# A helical minibinder against the methyltransferase RsmD

An arginine flanked by two nearby lysines on one helix marked the chosen site on the bacterial 16S rRNA (guanine(966)-N(2))-methyltransferase RsmD. A 64-residue minibinder was modelled against this positively charged patch.

Target sequence: MSLRISGNRQLKTLPGRDTRPTSGRVREAVFNIWQGKITDCRWLDLCAGTGSMGAEALCRGANYVIGIEQSSRACTIIQQNWQKIAKPEQQFQVLRGDVLKRLKTLAGQQFDRIYFDPPYASGLYQPVLEAIALYHLLHPEGELAVEYDPALWQPQALPGLEICRQKIYGNTTLAFYTRESGVGSRESEEK

Starting binder sequence: MTYEERIAMLKQTMTTVLDIIDGVVANKGLSDETKLEMLNAPRERYNELSDQLQEAEEALAAEQ

This is the structural model for those sequences.
């Protein structure tokens, strides 16, 4: 089973990972919004699935791509897909495991683009967003995109992060966050 | 040692590494630069333990 991305590249997929009705349209929308922002960026792919978002980032010149995915089978597929696409000057890493535990191991590393697409009913949205702020994972000029079902979760501003835009694609919505100027630094230091 | 016992030991050790990371992050006496330097080793150790855990989990699955 395969999926086509930029440059007519084909990726391996798993049933149910990249077969949601909106996944291709959402991917295209994210990279249109972030056009011109991917070259030489550091990309973090949370709950990476089979790696289609990170693969597109690599195709567009991301310098360094990290994916976090809990499923061992999905991690193998991500590794295969990114290895096929990455050029010698590009680096990537696939981290198997629980997303909250793996985020701790990235503390202090800053990413220009973060994509977060957990299982919609998972309860991971708030804890992961708080961890991104706590561990300073989003570069001050970076953006984070969260894919969600608005019937199951509604985004809100967090200390350290603020919503800058939202885009609706049928039953799927993207919320985009940037670093909150000034306020998040004070709260991180106190707690 | 059984694979179940090795898996449990690896998970316990990984928890200890996460605790070390939490301690570095929370230490107000360290500069951000010093924290970044100190976090490299436990991150690498966690990655090594994760690989060993996966190998043990695959070995256990192969026995069943």
């Amino acid at each position: 089973m395969s999926l086509r991305i930029s440059g007519n590249r084909q990726l391996k997929t798993l049933p149910g990972r990249d077969t949601r009705p909106t996944s291709g349209r959402v991917r295209e929308a994210v990279f249109n919004i972030w056009q011109g922002k991917i070259t030489d960026c550091r990309w973090l792919d949370l709950c990476a699935g089979t790696g289609s978002m990170g693969a597109e980032a690599l195709c567009r010149g991301a310098n360094y791509v990290i994916g976090i995915e809990q499923s061992s089978r999905a991690c193998t597929i991500i590794q295969q897909n990114w290895q096929k696409i990455a050029k010698p000057e590009q680096q990537f890493q696939v981290l198997r495991g629980d997303v909250l535990k793996r985020l701790k191991t990235l503390a202090g590393q800053q990413f220009d683009r973060i994509y977060f697409d957990p299982p919609y009913a998972s309860g991971l949205y708030q804890p992961v967003l708080e961890a991104i702020a706590l561990y300073h994972l989003l570069h001050p000029e970076g953006e984070l995109a969260v894919e969600y079902d608005p019937a199951l979760w509604q985004p809100q501003a967090l200390p350290g992060l603020e919503i800058c835009r939202q885009k609706i694609y049928g039953n799927t919505t993207l919320a985009f966050y940037t670093r909150e100027s000034g306020v998040g630094s004070r709260e991180s230091e106190e707690k | 040692m059984t694979y179940e016992e090795r898996i449990a030991m690896l998970k316990q050790t990984m928890t200890t590494v996460l605790d070390i990371i939490d301690g570095v992050v929370a230490n107000k006496g360290l500069s951000d630069e010093t924290k970044l330097e100190m976090l490299n080793a436990p991150r690498e150790r966690y990655n090594e333990l994760s690989d060993q855990l996966q190998e043990a989990e695959e070995a256990l699955a192969a026995e069943q």

All structures and all changes in binding were computed, and none was checked by experiment.

Initially, binder helix 1 lay against target K101, K104, T105 and Y135, while helix 2 ran past target G108, A107, T105, R102 and R96. Each design was built from and compared with the incumbent, the best design up to that point. All mutations were in the binder.

## Contacts along the two helices

Q54R was predicted to weaken binding greatly. Q54, on helix 2, had rested against target R96, and the variant could not be placed reliably. Repulsion between the arginines was a plausible cause.

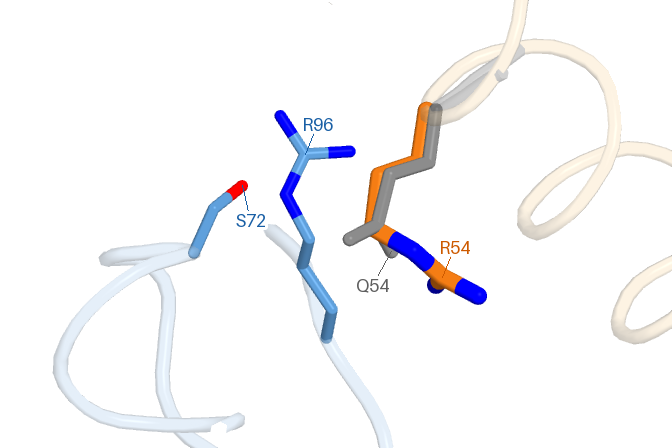
Q54R overlaid on the incumbent's pose near target S72 and R96, with the old side chain gray, the new one orange and target residues blue. Each close-up shows one of several predicted models, with close polar atoms joined by dashes; some don't hold up in repeat predictions, and the text doesn't count them.

D22W with Q54V gave a much poorer predicted binder. D22, on helix 1, had formed a salt bridge with target K104, which tryptophan cannot do, and valine shortened the side chain beside target R96. No dependable complex emerged, and the two effects could not be separated.

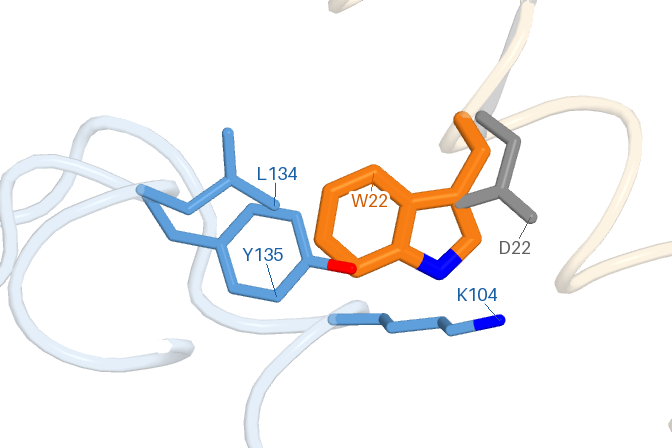
D22W overlaid on the incumbent's pose near target K104, L134 and Y135.

N47Q came out far behind in the prediction. N47, on helix 2, had hydrogen-bonded to target R102. Glutamine keeps the amide but carries it farther out, so the uncertain docking may have reflected a need for the shorter reach.

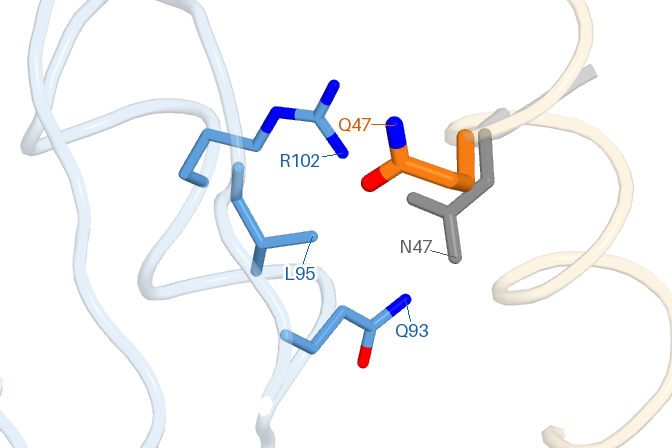
N47Q overlaid on the incumbent's pose near target Q93, L95 and R102.

L18F was computed to be strongly unfavorable. L18, on helix 1, had nestled against target K101 and K104, whose hydrocarbon stems can serve as a nonpolar surface. The variant's position was unresolved, perhaps because a rigid ring fitted there less well.

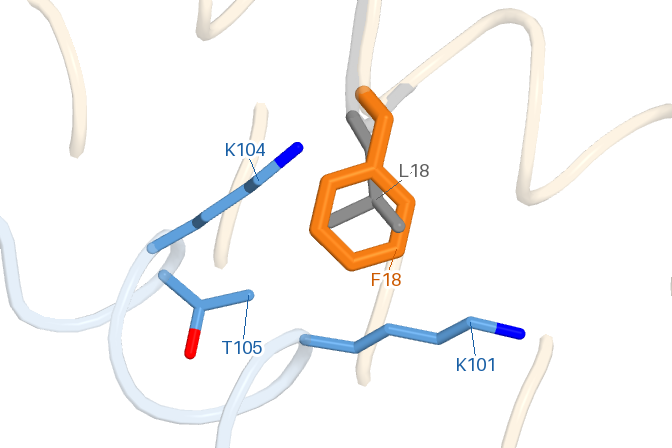
L18F overlaid on the incumbent's pose near target K101, K104 and T105.

I21R was also a far poorer predicted binder. I21, on helix 1, had touched target K104 and T105, and no trustworthy arrangement was found for the variant. Arginine presumably brought both excess length and positive charge to a nonpolar contact beside a lysine.

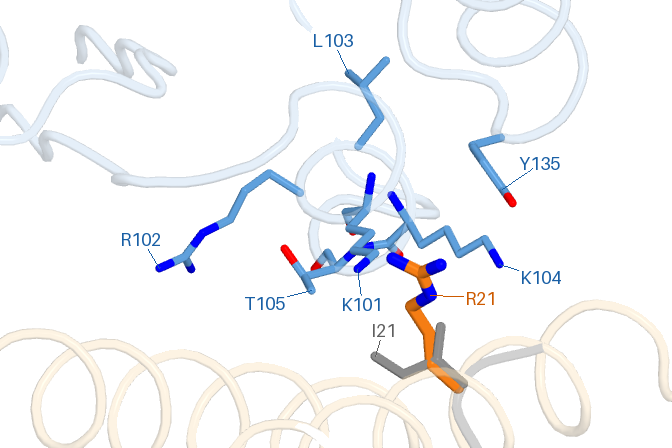
I21R overlaid on the incumbent's pose near target K101 through T105 and Y135.

E57M was predicted to weaken binding sharply. E57, late in helix 2, had paired with target R96, and the variant had no well-defined placement. Neutral methionine cannot form that salt bridge, which may have anchored this end of the helix.

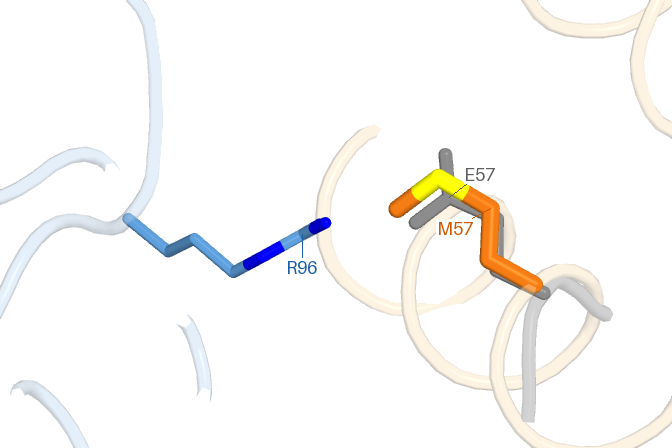
E57M overlaid on the incumbent's pose near target R96.

L39H fell far behind in the prediction. L39, on helix 2, had covered target A107 in a loop, whereas the variant's docking was uncertain. A polar imidazole was probably a poor partner for the alanine methyl group. The starting design remained the incumbent.

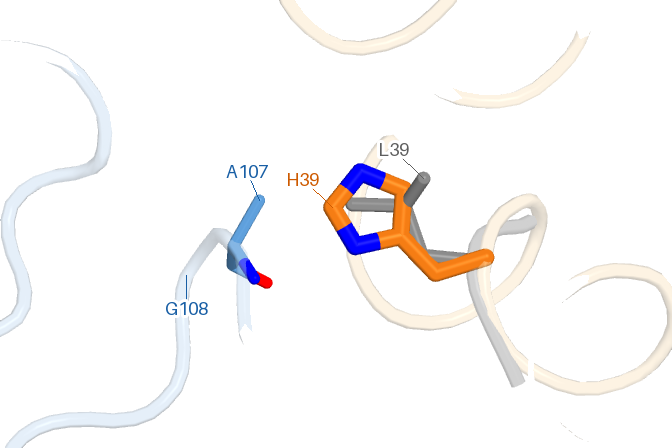
L39H overlaid on the incumbent's pose near target A107 and G108.

## The basic patch and its margins

T13R with T15D was predicted to strengthen binding. Neither helix 1 threonine had made a persistent target contact. R13 made none either, but D15 formed a salt bridge with target K101. That charge pairing was the likelier explanation, although neither mutation was tested alone. Both were carried forward.

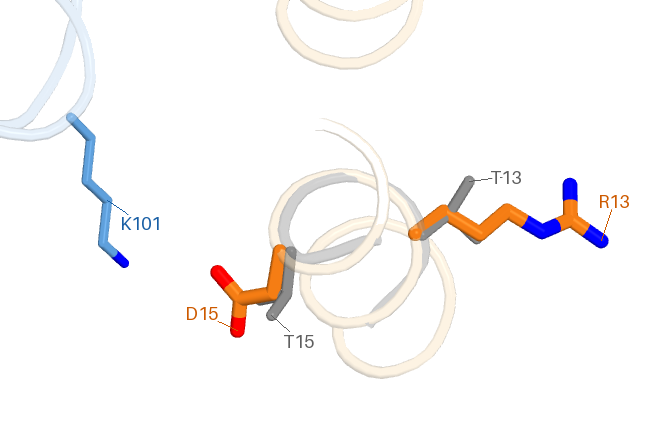
T15D and T13R, shown with target K101.

L18K with N47Y was computed to be highly unfavorable. Lysine put a positive charge where leucine had met target K101 and K104, and tyrosine replaced the small amide bonded to target R102. Either could have accounted for the lack of a reliable complex.

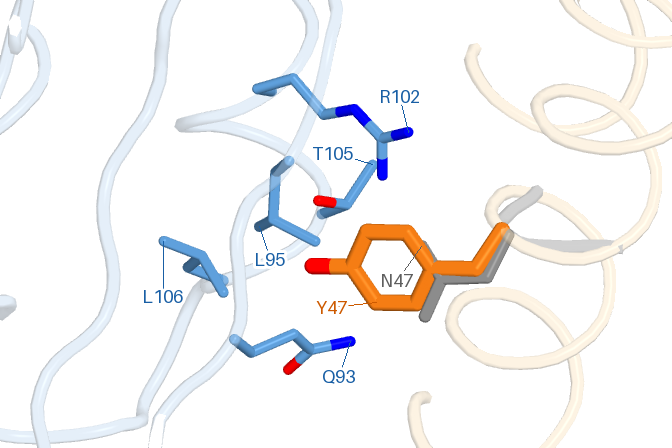
N47Y overlaid on the incumbent's pose near target Q93, L95, R102, T105 and L106.

L36H gave a poorer predicted binder. L36, early in helix 2, had lain against target G108, and histidine instead hydrogen-bonded to that residue's backbone. The new bond apparently did not make up for the lost nonpolar contact.

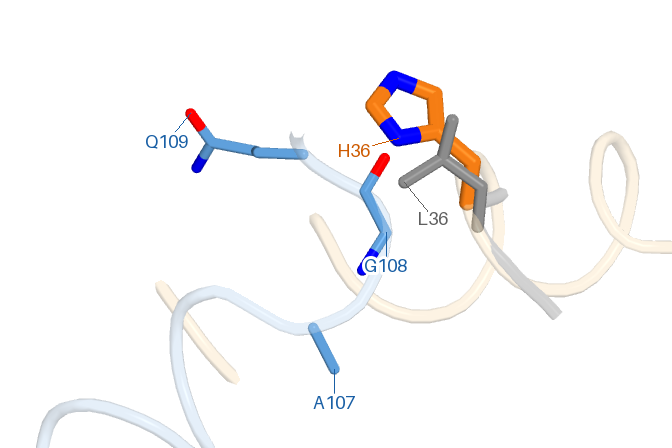
L36H beside target A107, G108 and Q109.

S50W came out far behind in the prediction. S50, on helix 2, had hydrogen-bonded to target R102. Tryptophan instead bonded to the backbone of target Q70 and leaned on Q70, R96 and G97, and the binder shifted. Binder N47 gained bonds to the target backbone at V94 and R96, but binder R43 approached the like-charged R102. Helix 1 lost the D15 bridge to K101 and the contacts of L18 and I21 with K104. The indole seemed to have found new partners at the expense of the original interface.

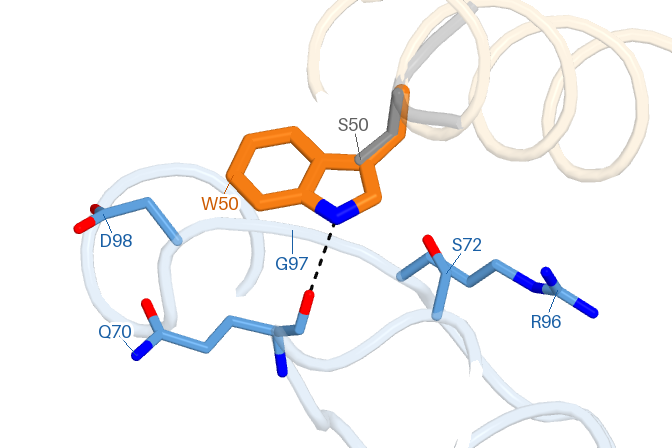
S50W near target Q70, S72, R96, G97 and D98, with the old binder overlaid on the new pose.

## Helix 2 and the surface around target A107

P42A was computed to be favorable and joined the incumbent. Neither residue engaged the target consistently, and a hydrogen bond from binder R43 to the backbone of target T105 was lost, so contacts did not explain the gain. Proline lacks the backbone NH used in helical hydrogen bonding, and alanine may have made helix 2 more regular.

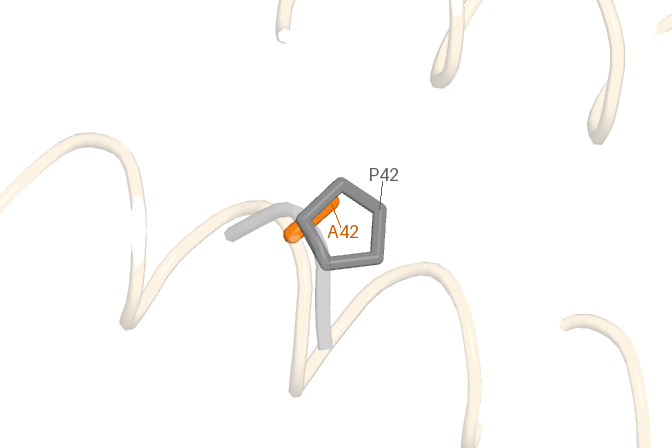
P42A, with no target residue close enough to be drawn.

V25L gave a better predicted binder and was also retained. In the incumbent, V25 on helix 1 had only grazed target A107, whereas leucine settled against both A107 and Y135. Its longer nonpolar side chain probably filled space that valine had left open.

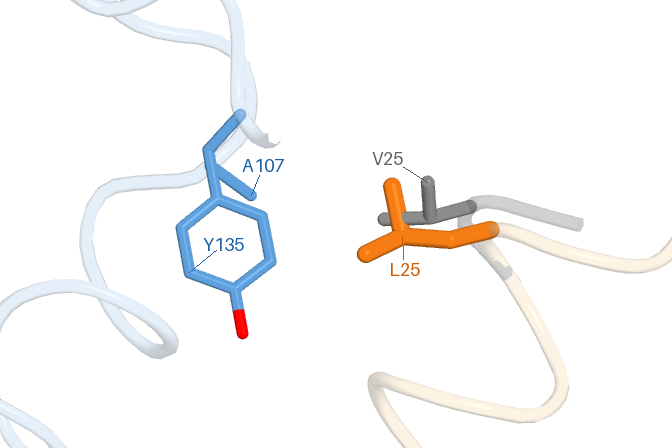
V25L beside target A107 and Y135.

L25R was predicted to weaken binding severely. In place of leucine's contacts with target A107 and Y135, it yielded no credible docked structure. This suggested that extra reach helped here only if the side chain stayed nonpolar and modest in size.

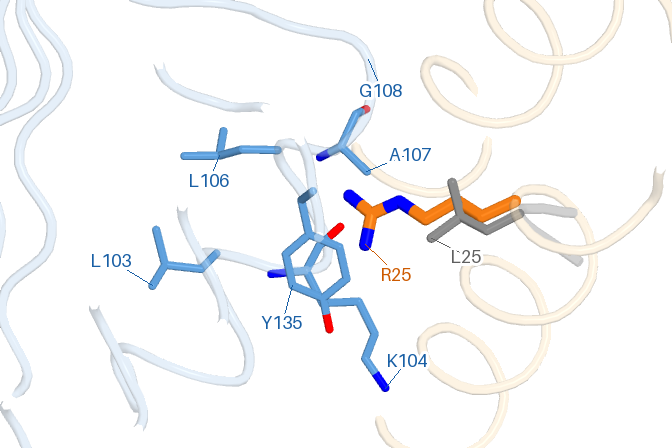
L25R overlaid on the incumbent's pose near target L103, K104, L106, A107, G108 and Y135.

## Packing around target K104, T105 and the adjoining loop

L18F, now made in the updated incumbent, came out far behind in the prediction. Phenylalanine kept leucine's contacts with target K101 and K104 and added T105. However, binder D15 lost its bridge to K101, and binder D22 no longer nestled against K104. The ring may have disturbed the lysines, consistent with its earlier result.

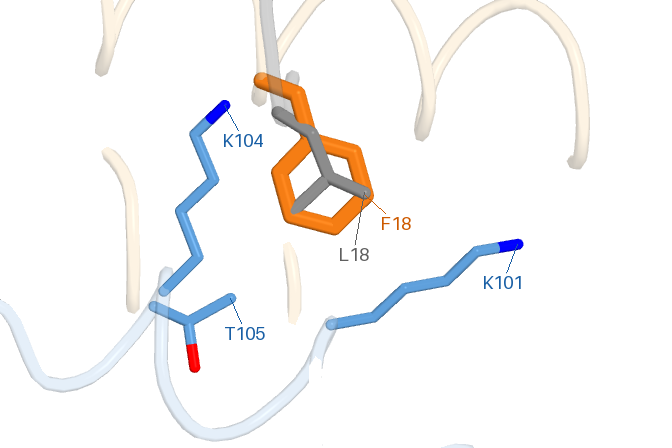
L18F beside target K101, K104 and T105.

I21A was a much poorer predicted binder. Alanine made no lasting target contact where isoleucine had met K104 and T105, and the binder docked differently. Together with I21R, this pointed to a need for a medium-sized hydrophobic side chain.

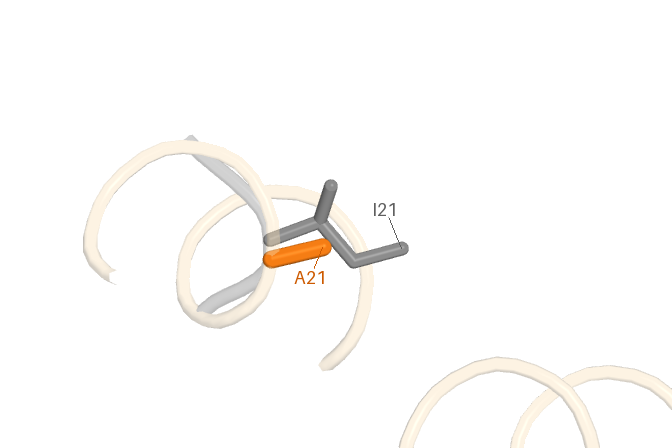
I21A with the old binder overlaid on the new pose and no target residue close enough to be drawn.

L39F with S50A was computed to be unfavorable. Phenylalanine extended the contact with target A107 to G108, but binder L25 lost touch with A107. Alanine merely brushed target R102, giving up serine's hydrogen bond. Either loss could have mattered, and the incumbent was kept.

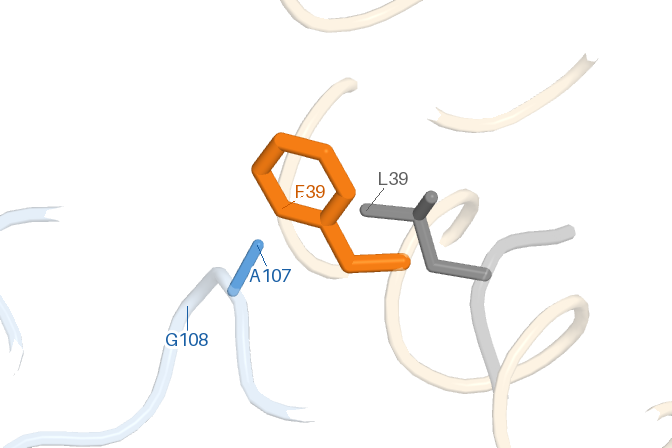
L39F beside target A107 and G108.

## The resulting interface

The best design carried T13R, T15D, V25L and P42A. It was a far better predicted binder than the start, and its interface was modelled with confidence.

Final binder sequence: MTYEERIAMLKQRMDTVLDIIDGVLANKGLSDETKLEMLNAARERYNELSDQLQEAEEALAAEQ

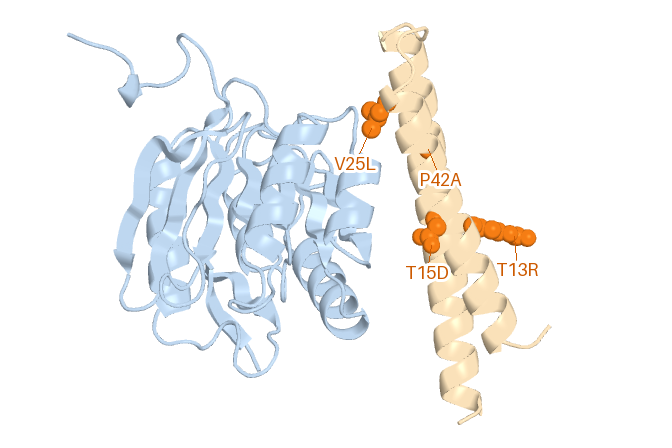
The whole final complex, with the target pale blue, the binder pale orange and side chains that differ from the start as orange spheres.

The predictions favored acidic binder residues opposite the target's positive charges: D15 at K101, D22 at K104 and E57 at R96, although only position 57 was mutated alone. Between these lay medium-sized aliphatic side chains, with binder L18 and I21 on the target's lysine stems and T105, L25 on A107 and Y135, and L36 and L39 on the A107–G108 loop. Target R102 was best served by the short hydrogen-bonding side chains of binder N47 and S50. Binder Y46 and R43 also contacted T105 but were never varied, and alanine was preferred to proline at binder position 42.

The predictions disfavored arginine at binder positions 21, 25 and 54, histidine at 36 and 39, a small residue at 21, and larger replacements at 18, 47 and 50. On this surface they favored matched charges and close nonpolar fits that left neighboring contacts intact.